A minibinder against TsaE, one mutation at a time

A proline on a surface loop, flanked by a glycine and an aspartate, was the landmark of this site on TsaE, a tRNA threonylcarbamoyladenosine biosynthesis protein from an Actinomycetes bacterium. Beside it ran the target's first strand, and beyond that lay its C-terminal helix. The binder was a 65-residue miniprotein. All structures here were computed, so every effect on binding is a prediction and none was measured.

Target sequence: MGQPGELTLVTHGPKETRAAAAQIATLLQPRDIVLLSGELGSGKTVFVQGLAAGLGVNERVTSPTFTLARRYAATIPLVHVDVYRLDRVQELFDLGLDEFGDDAVLAVEWGDAVSSHLPGDRLEVELAMTGPDRAKDDDRFVTMTLQGRSWWRRRDALLAMLTGVWQ

Starting binder sequence: MSKLLDFLIEKFKEMMENLGVPTEGFRYDLVKKNGKVYLEVERKGFPKVFIRVPEDLVAKVEAIQ

In the starting model, binder Lys48, Phe50 and Arg52 paired backbone to backbone with target Val10, Thr8 and Glu6, laying the binder's third strand along the target's first. The binder's first helix leaned on the target helix around Asp156 and Leu159, while its sheet reached the loop proline, target Pro132. Each round mutated the best design so far, called the parent.

Round 1 changed binder glutamine 65 to glutamate, and predicted binding was about the same. Neither residue made a lasting contact with the target from the end of the chain, so the new charge had no evident partner. The parent was retained.

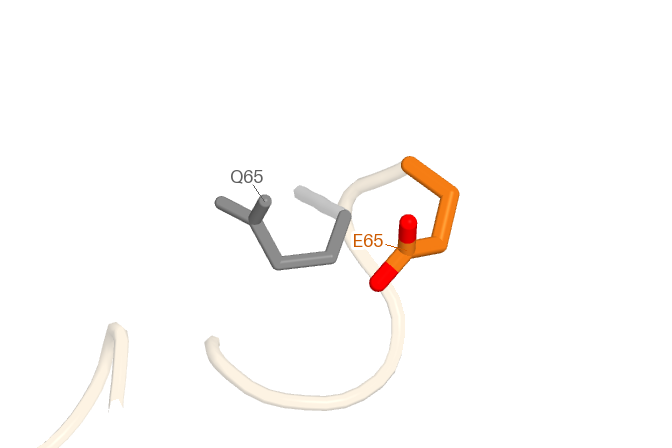
Glutamine 65 to glutamate, with the old side chain gray and the new one orange; target residues, otherwise blue, are too distant to appear. The close-ups each come from a single predicted structure, whose polar contacts are dashed; only those that persist from model to model count as bonds in the text.

Round 2 changed lysine 33 to tyrosine, which was predicted to boost binding. On the binder's first strand, the lysine had touched target Pro132 and hydrogen-bonded to the Gly131 backbone. Tyrosine gave up that bond and lay against both residues, and binder Val31 also met the proline. A flat ring probably suited the exposed glycine and proline surface better than a flexible, charged chain. Tyr33 was carried forward.

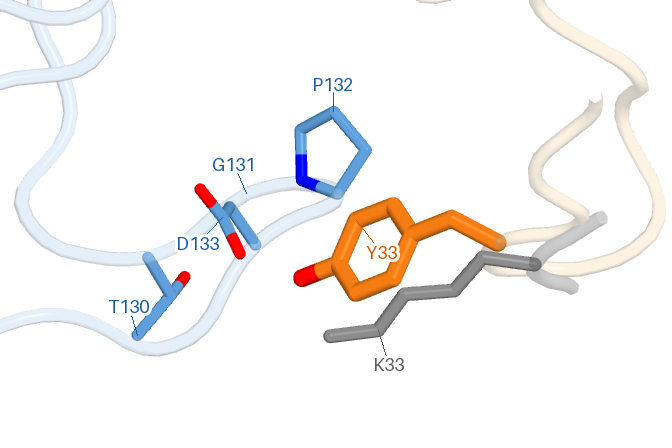
Lysine 33 to tyrosine, beside target Thr130, Gly131, Pro132 and Asp133.

In round 3, phenylalanine 12 to histidine came out level in the prediction. From the binder's first helix, the phenylalanine had rested on target Leu159 and Thr163. Histidine kept the leucine contact and hydrogen-bonded to the threonine, perhaps trading hydrophobic burial for a polar bond of similar worth. Gains elsewhere, including a hydrogen bond from binder Tyr38 to target Glu6, brought no net advantage, and Phe12 stayed.

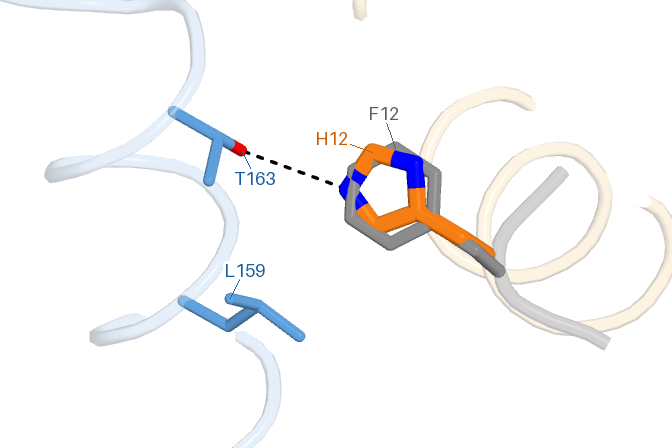
Phenylalanine 12 to histidine, with target Leu159 and Thr163.

Round 4, leucine 19 to methionine, gave a better predicted binder. Farther along the same binder helix, leucine had reached only target Asp156, whereas methionine also touched Ala157. Its longer, unbranched chain probably followed the target helix more closely. This design became the parent.

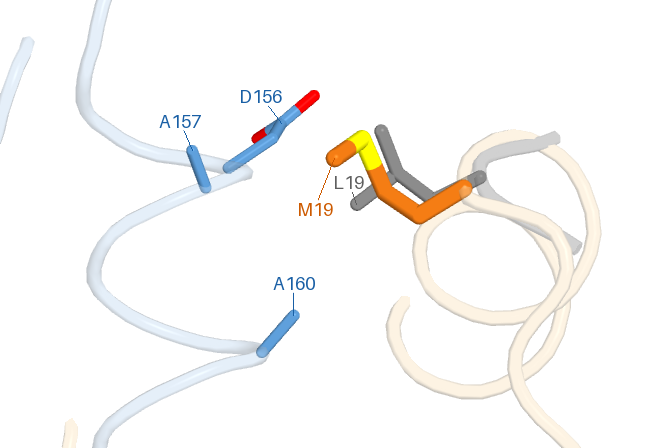
Leucine 19 to methionine, near target Asp156, Ala157 and Ala160.

Round 5 changed phenylalanine 50 to histidine, and predicted binding was much weaker. From the binder's third strand, the phenyl ring had bridged target Val10 on the strand and Pro132 and Asp133 on the loop. Histidine preserved the backbone bond to target Thr8, but its side chain met only Pro132. A smaller, more polar ring apparently could not fill that space well, and the parent stood.

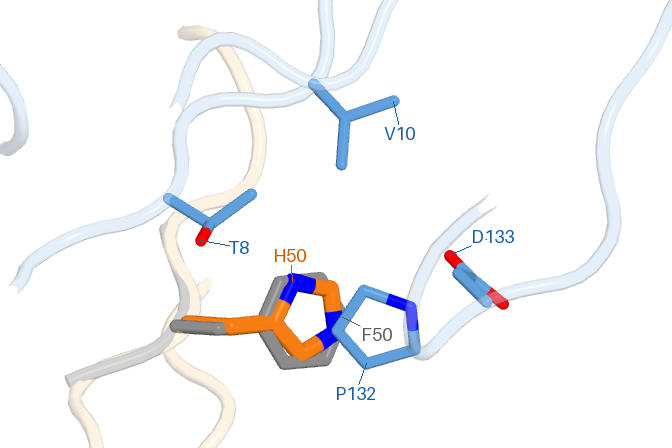
Phenylalanine 50 to histidine, among target Thr8, Val10, Pro132 and Asp133.

In round 6, phenylalanine 50 to leucine came out behind in the prediction and was dropped. Leucine kept the backbone pairing and settled against target Thr8, letting go of Val10, Pro132 and Asp133, although binder Lys48 picked up contact with that valine. The penalty was smaller than with histidine, suggesting that hydrophobic bulk helped even without the ring's reach.

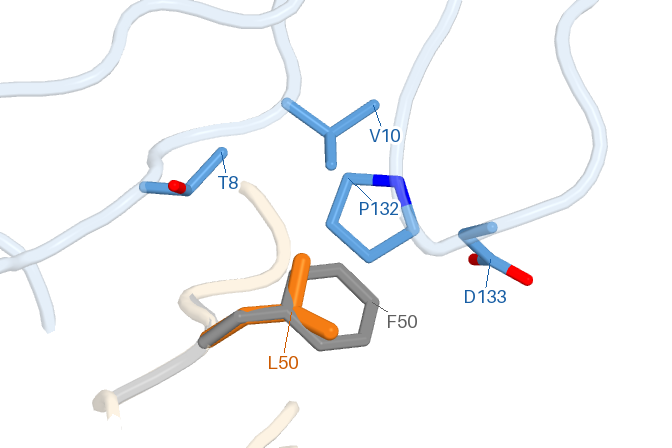
Phenylalanine 50 to leucine, with target Thr8, Val10, Pro132 and Asp133.

Round 7, phenylalanine 50 to serine, was predicted to diminish binding greatly. Only the backbone bond to target Thr8 survived at this position, and binder Val31 lost target Pro132 as well. The small hydroxyl side chain probably left a gap between the target's strand and loop. It was not kept.

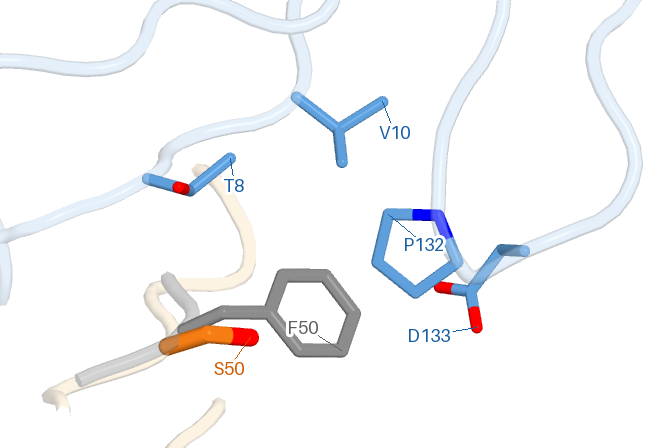
Phenylalanine 50 to serine, beside target Thr8, Val10, Pro132 and Asp133.

Round 8 changed phenylalanine 50 to lysine and produced a far poorer predicted binder. Lysine kept the bond to target Thr8, touched Pro132 and even formed a salt bridge with Asp133, but it missed Val10. Binder Val31 also came off the target proline. A complementary charge seemed a poor exchange for the ring's nonpolar surface, so Phe50 remained.

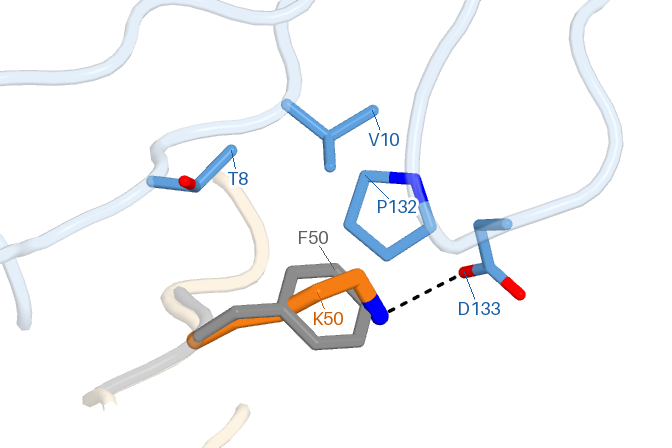
Phenylalanine 50 to lysine, near target Thr8, Val10, Pro132 and Asp133.

In round 9, phenylalanine 26 to alanine weakened predicted binding. The ring had extended from a binder loop to target Thr163, which alanine no longer reached. Binder Phe12, Met16 and Val21 gained contacts along the target helix, while binder Ile51 lost target Leu7. The reshuffling apparently did not make up for the missing ring, and the mutation was discarded.

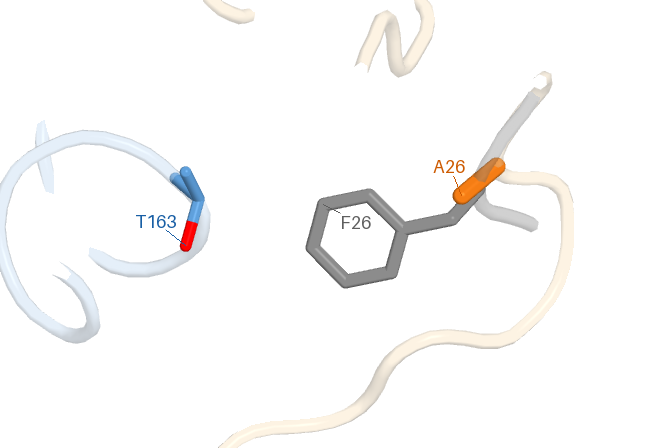
Phenylalanine 26 to alanine, with target Thr163.

Round 10, leucine 8 to isoleucine, fell behind the parent in the prediction and was set aside. Leucine had only grazed target Met1, and isoleucine made no persistent contact, a difference that hardly explained the result. Branching close to the backbone may have suited the binder's first helix less well.

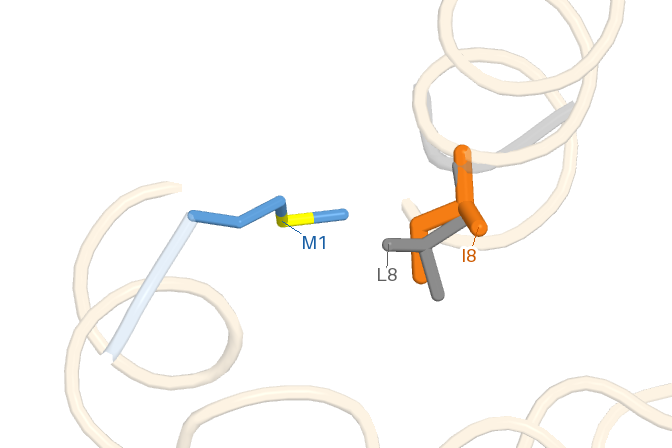
Leucine 8 to isoleucine, near target Met1.

Round 11 changed methionine 19 to lysine, leaving predicted binding essentially unchanged. Lysine still lay against target Asp156, with no salt bridge, and touched Ala160 in place of Ala157. Taken with the leucine result, this suggested that a long, flexible chain mattered more here than sulfur or charge. Met19 stayed.

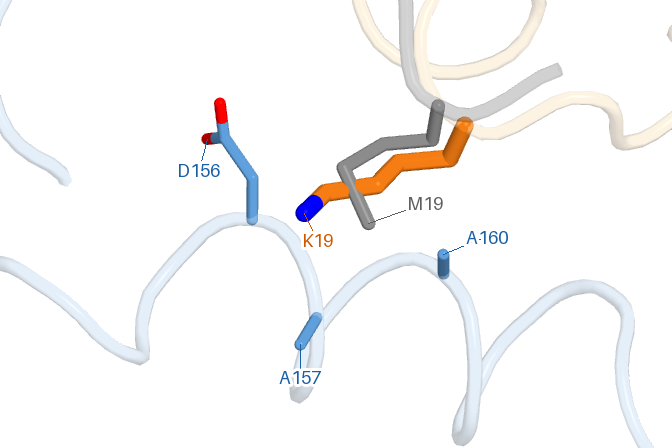
Methionine 19 to lysine, beside target Asp156, Ala157 and Ala160.

In round 12, valine 41 to glutamate made a poorer predicted binder. Both residues merely brushed target Thr163 from the binder's second strand, so the contacts offered no explanation. Replacing a strand-favoring hydrophobic residue with a charge may have disturbed the binder's own packing. The valine was retained.

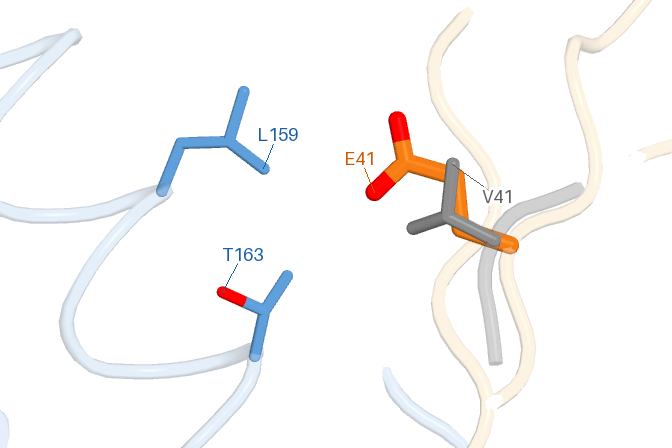
Valine 41 to glutamate, with target Leu159 and Thr163.

Round 13, lysine 11 to glycine, had no clear effect on predicted binding. The lysine, in the binder's first helix, had no stable target contact in this parent, and glycine only skimmed target Met1. A hydrogen bond from binder Tyr38 to target Glu6 appeared, again without net benefit, and the parent stood.

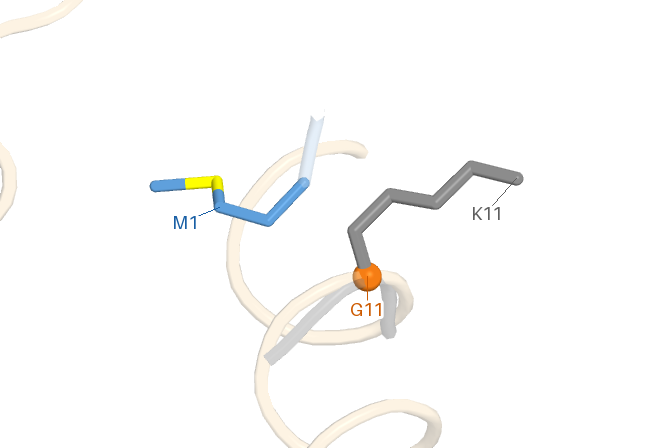
Lysine 11 to glycine, near target Met1.

Round 14 changed proline 47 to asparagine, and predicted binding was stronger. In the loop before the binder's third strand, proline had rested on target Leu9. Asparagine instead hydrogen-bonded to the backbone of target Val10 and to Glu16. Its amide could donate hydrogen bonds as proline could not, which probably secured the end of the strand pairing. Elsewhere, binder Phe12 took over from Phe46 in touching target Thr163. Asn47 joined the parent.

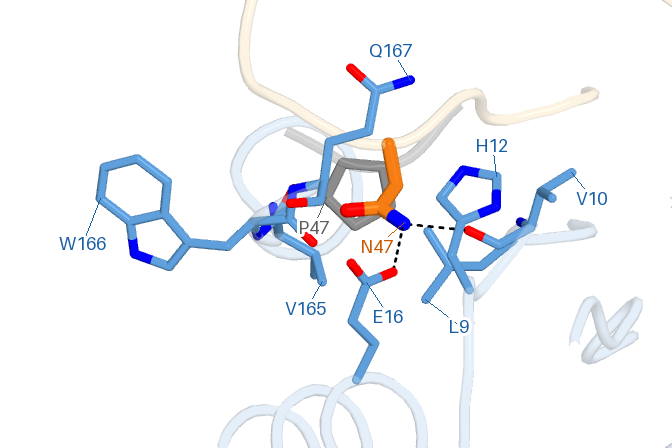
Proline 47 to asparagine, with target residues including Leu9, Val10, His12 and Glu16.

In round 15, lysine 3 to proline tied with the parent in the prediction and was not adopted. Neither residue engaged the target, and the very start of a helix often tolerates proline.

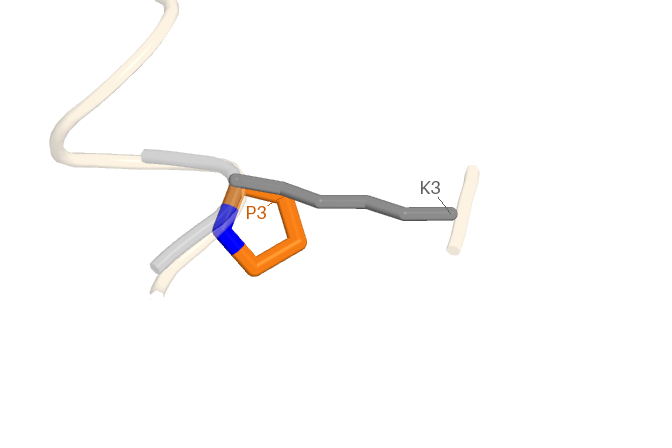
Lysine 3 to proline, with no target residue near enough to draw.

Round 16 changed lysine 11 to arginine, and predicted binding held steady. In this parent the lysine lay against target Met1 and shared a backbone hydrogen bond with it, while arginine did neither. Losing these at no apparent cost suggested that the target's N-terminal tip contributed little. Lys11 stayed.

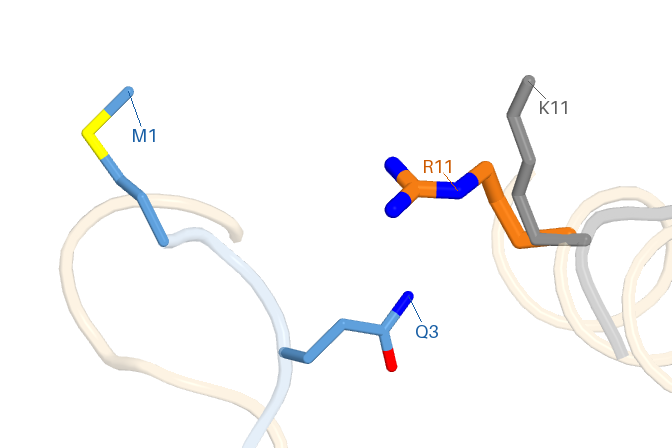
Lysine 11 to arginine, near target Met1 and Gln3.

Round 17, leucine 57 to valine, gave a comparable predicted binder. This position in the binder's second helix had no regular contact with the target before or after the side chain was shortened, and the parent was kept.

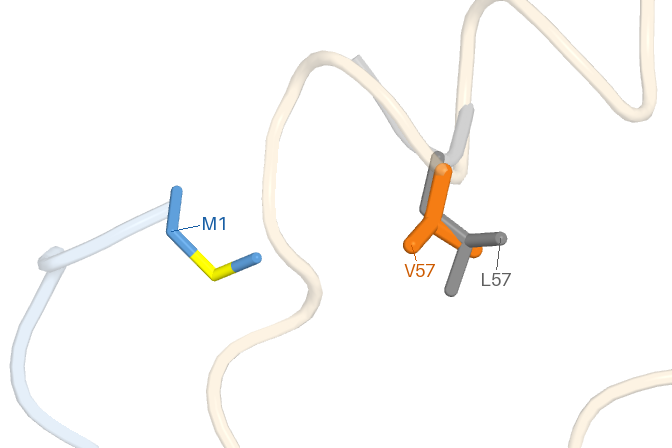
Leucine 57 to valine, with target Met1.

In round 18, phenylalanine 50 to threonine came out far behind in the prediction. Like serine, threonine kept only the backbone bond to target Thr8. Binder Val31 and Tyr38 both lost target Pro132, and binder Met19 lost target Asp156. Threonine generally suits strands, but it seemed too small and polar to support the surrounding interface. Phe50 was retained.

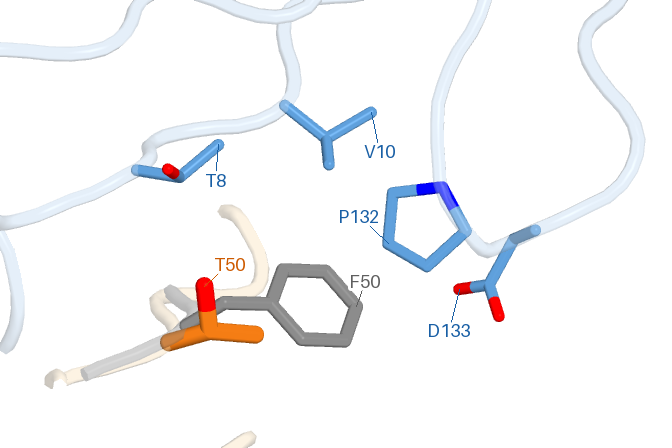
Phenylalanine 50 to threonine, among target Thr8, Val10, Pro132 and Asp133.

Round 19 changed glutamate 42 to lysine, with no appreciable shift in predicted binding. Neither side chain held on to the target from the binder's second strand, which probably explained why reversing the charge mattered so little. The parent was unchanged.

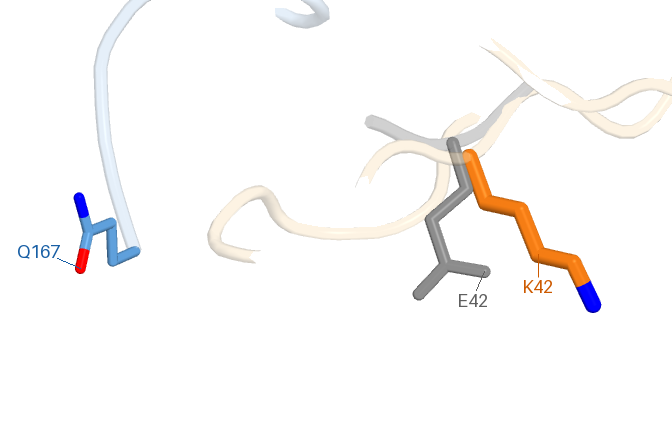
Glutamate 42 to lysine, near target Gln167.

The best design overall was the one from round 14, combining lysine 33 to tyrosine, leucine 19 to methionine and proline 47 to asparagine. It was a far better predicted binder than the starting design, and its interface was modeled with confidence.

Final binder sequence: MSKLLDFLIEKFKEMMENMGVPTEGFRYDLVKYNGKVYLEVERKGFNKVFIRVPEDLVAKVEAIQ

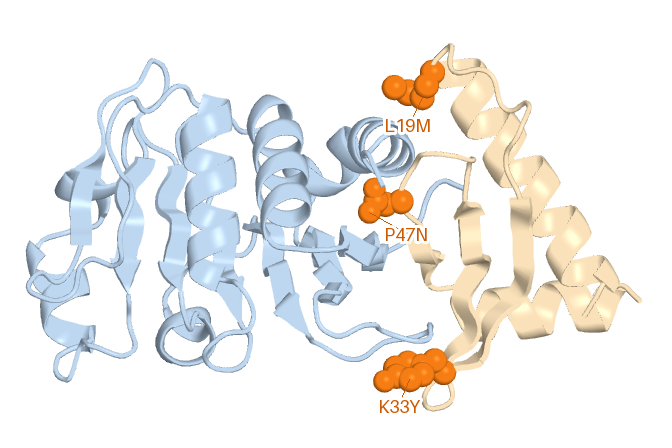
The final complex, with the target pale blue, the binder pale orange and the side chains that differ from the start as orange spheres.

The predictions favored a binder that paired with the target's first strand and covered the surfaces on either side. Binder Lys48, Phe50 and Arg52 supplied the pairing, with the lysine and arginine also forming salt bridges to target Asp133 and Glu6, though neither was tested by mutation. Binder position 50 called for a large nonpolar ring spanning target Val10, Pro132 and Asp133. Tyrosine was preferred at binder position 33, over the target's glycine and proline, and asparagine at position 47, where it could bond to target Val10 and Glu16.

Along the target helix, the models favored a long, unbranched side chain at binder position 19 and phenylalanine over alanine at 26, while accepting either phenylalanine or histidine at 12. They argued most strongly against small, polar or charged residues at binder position 50, even when a salt bridge formed, and also against leucine there, isoleucine at 8 and glutamate at 41. Mutations at binder positions 3, 11, 42, 57 and 65, at or beyond the edge of the interface, offered no predicted gain.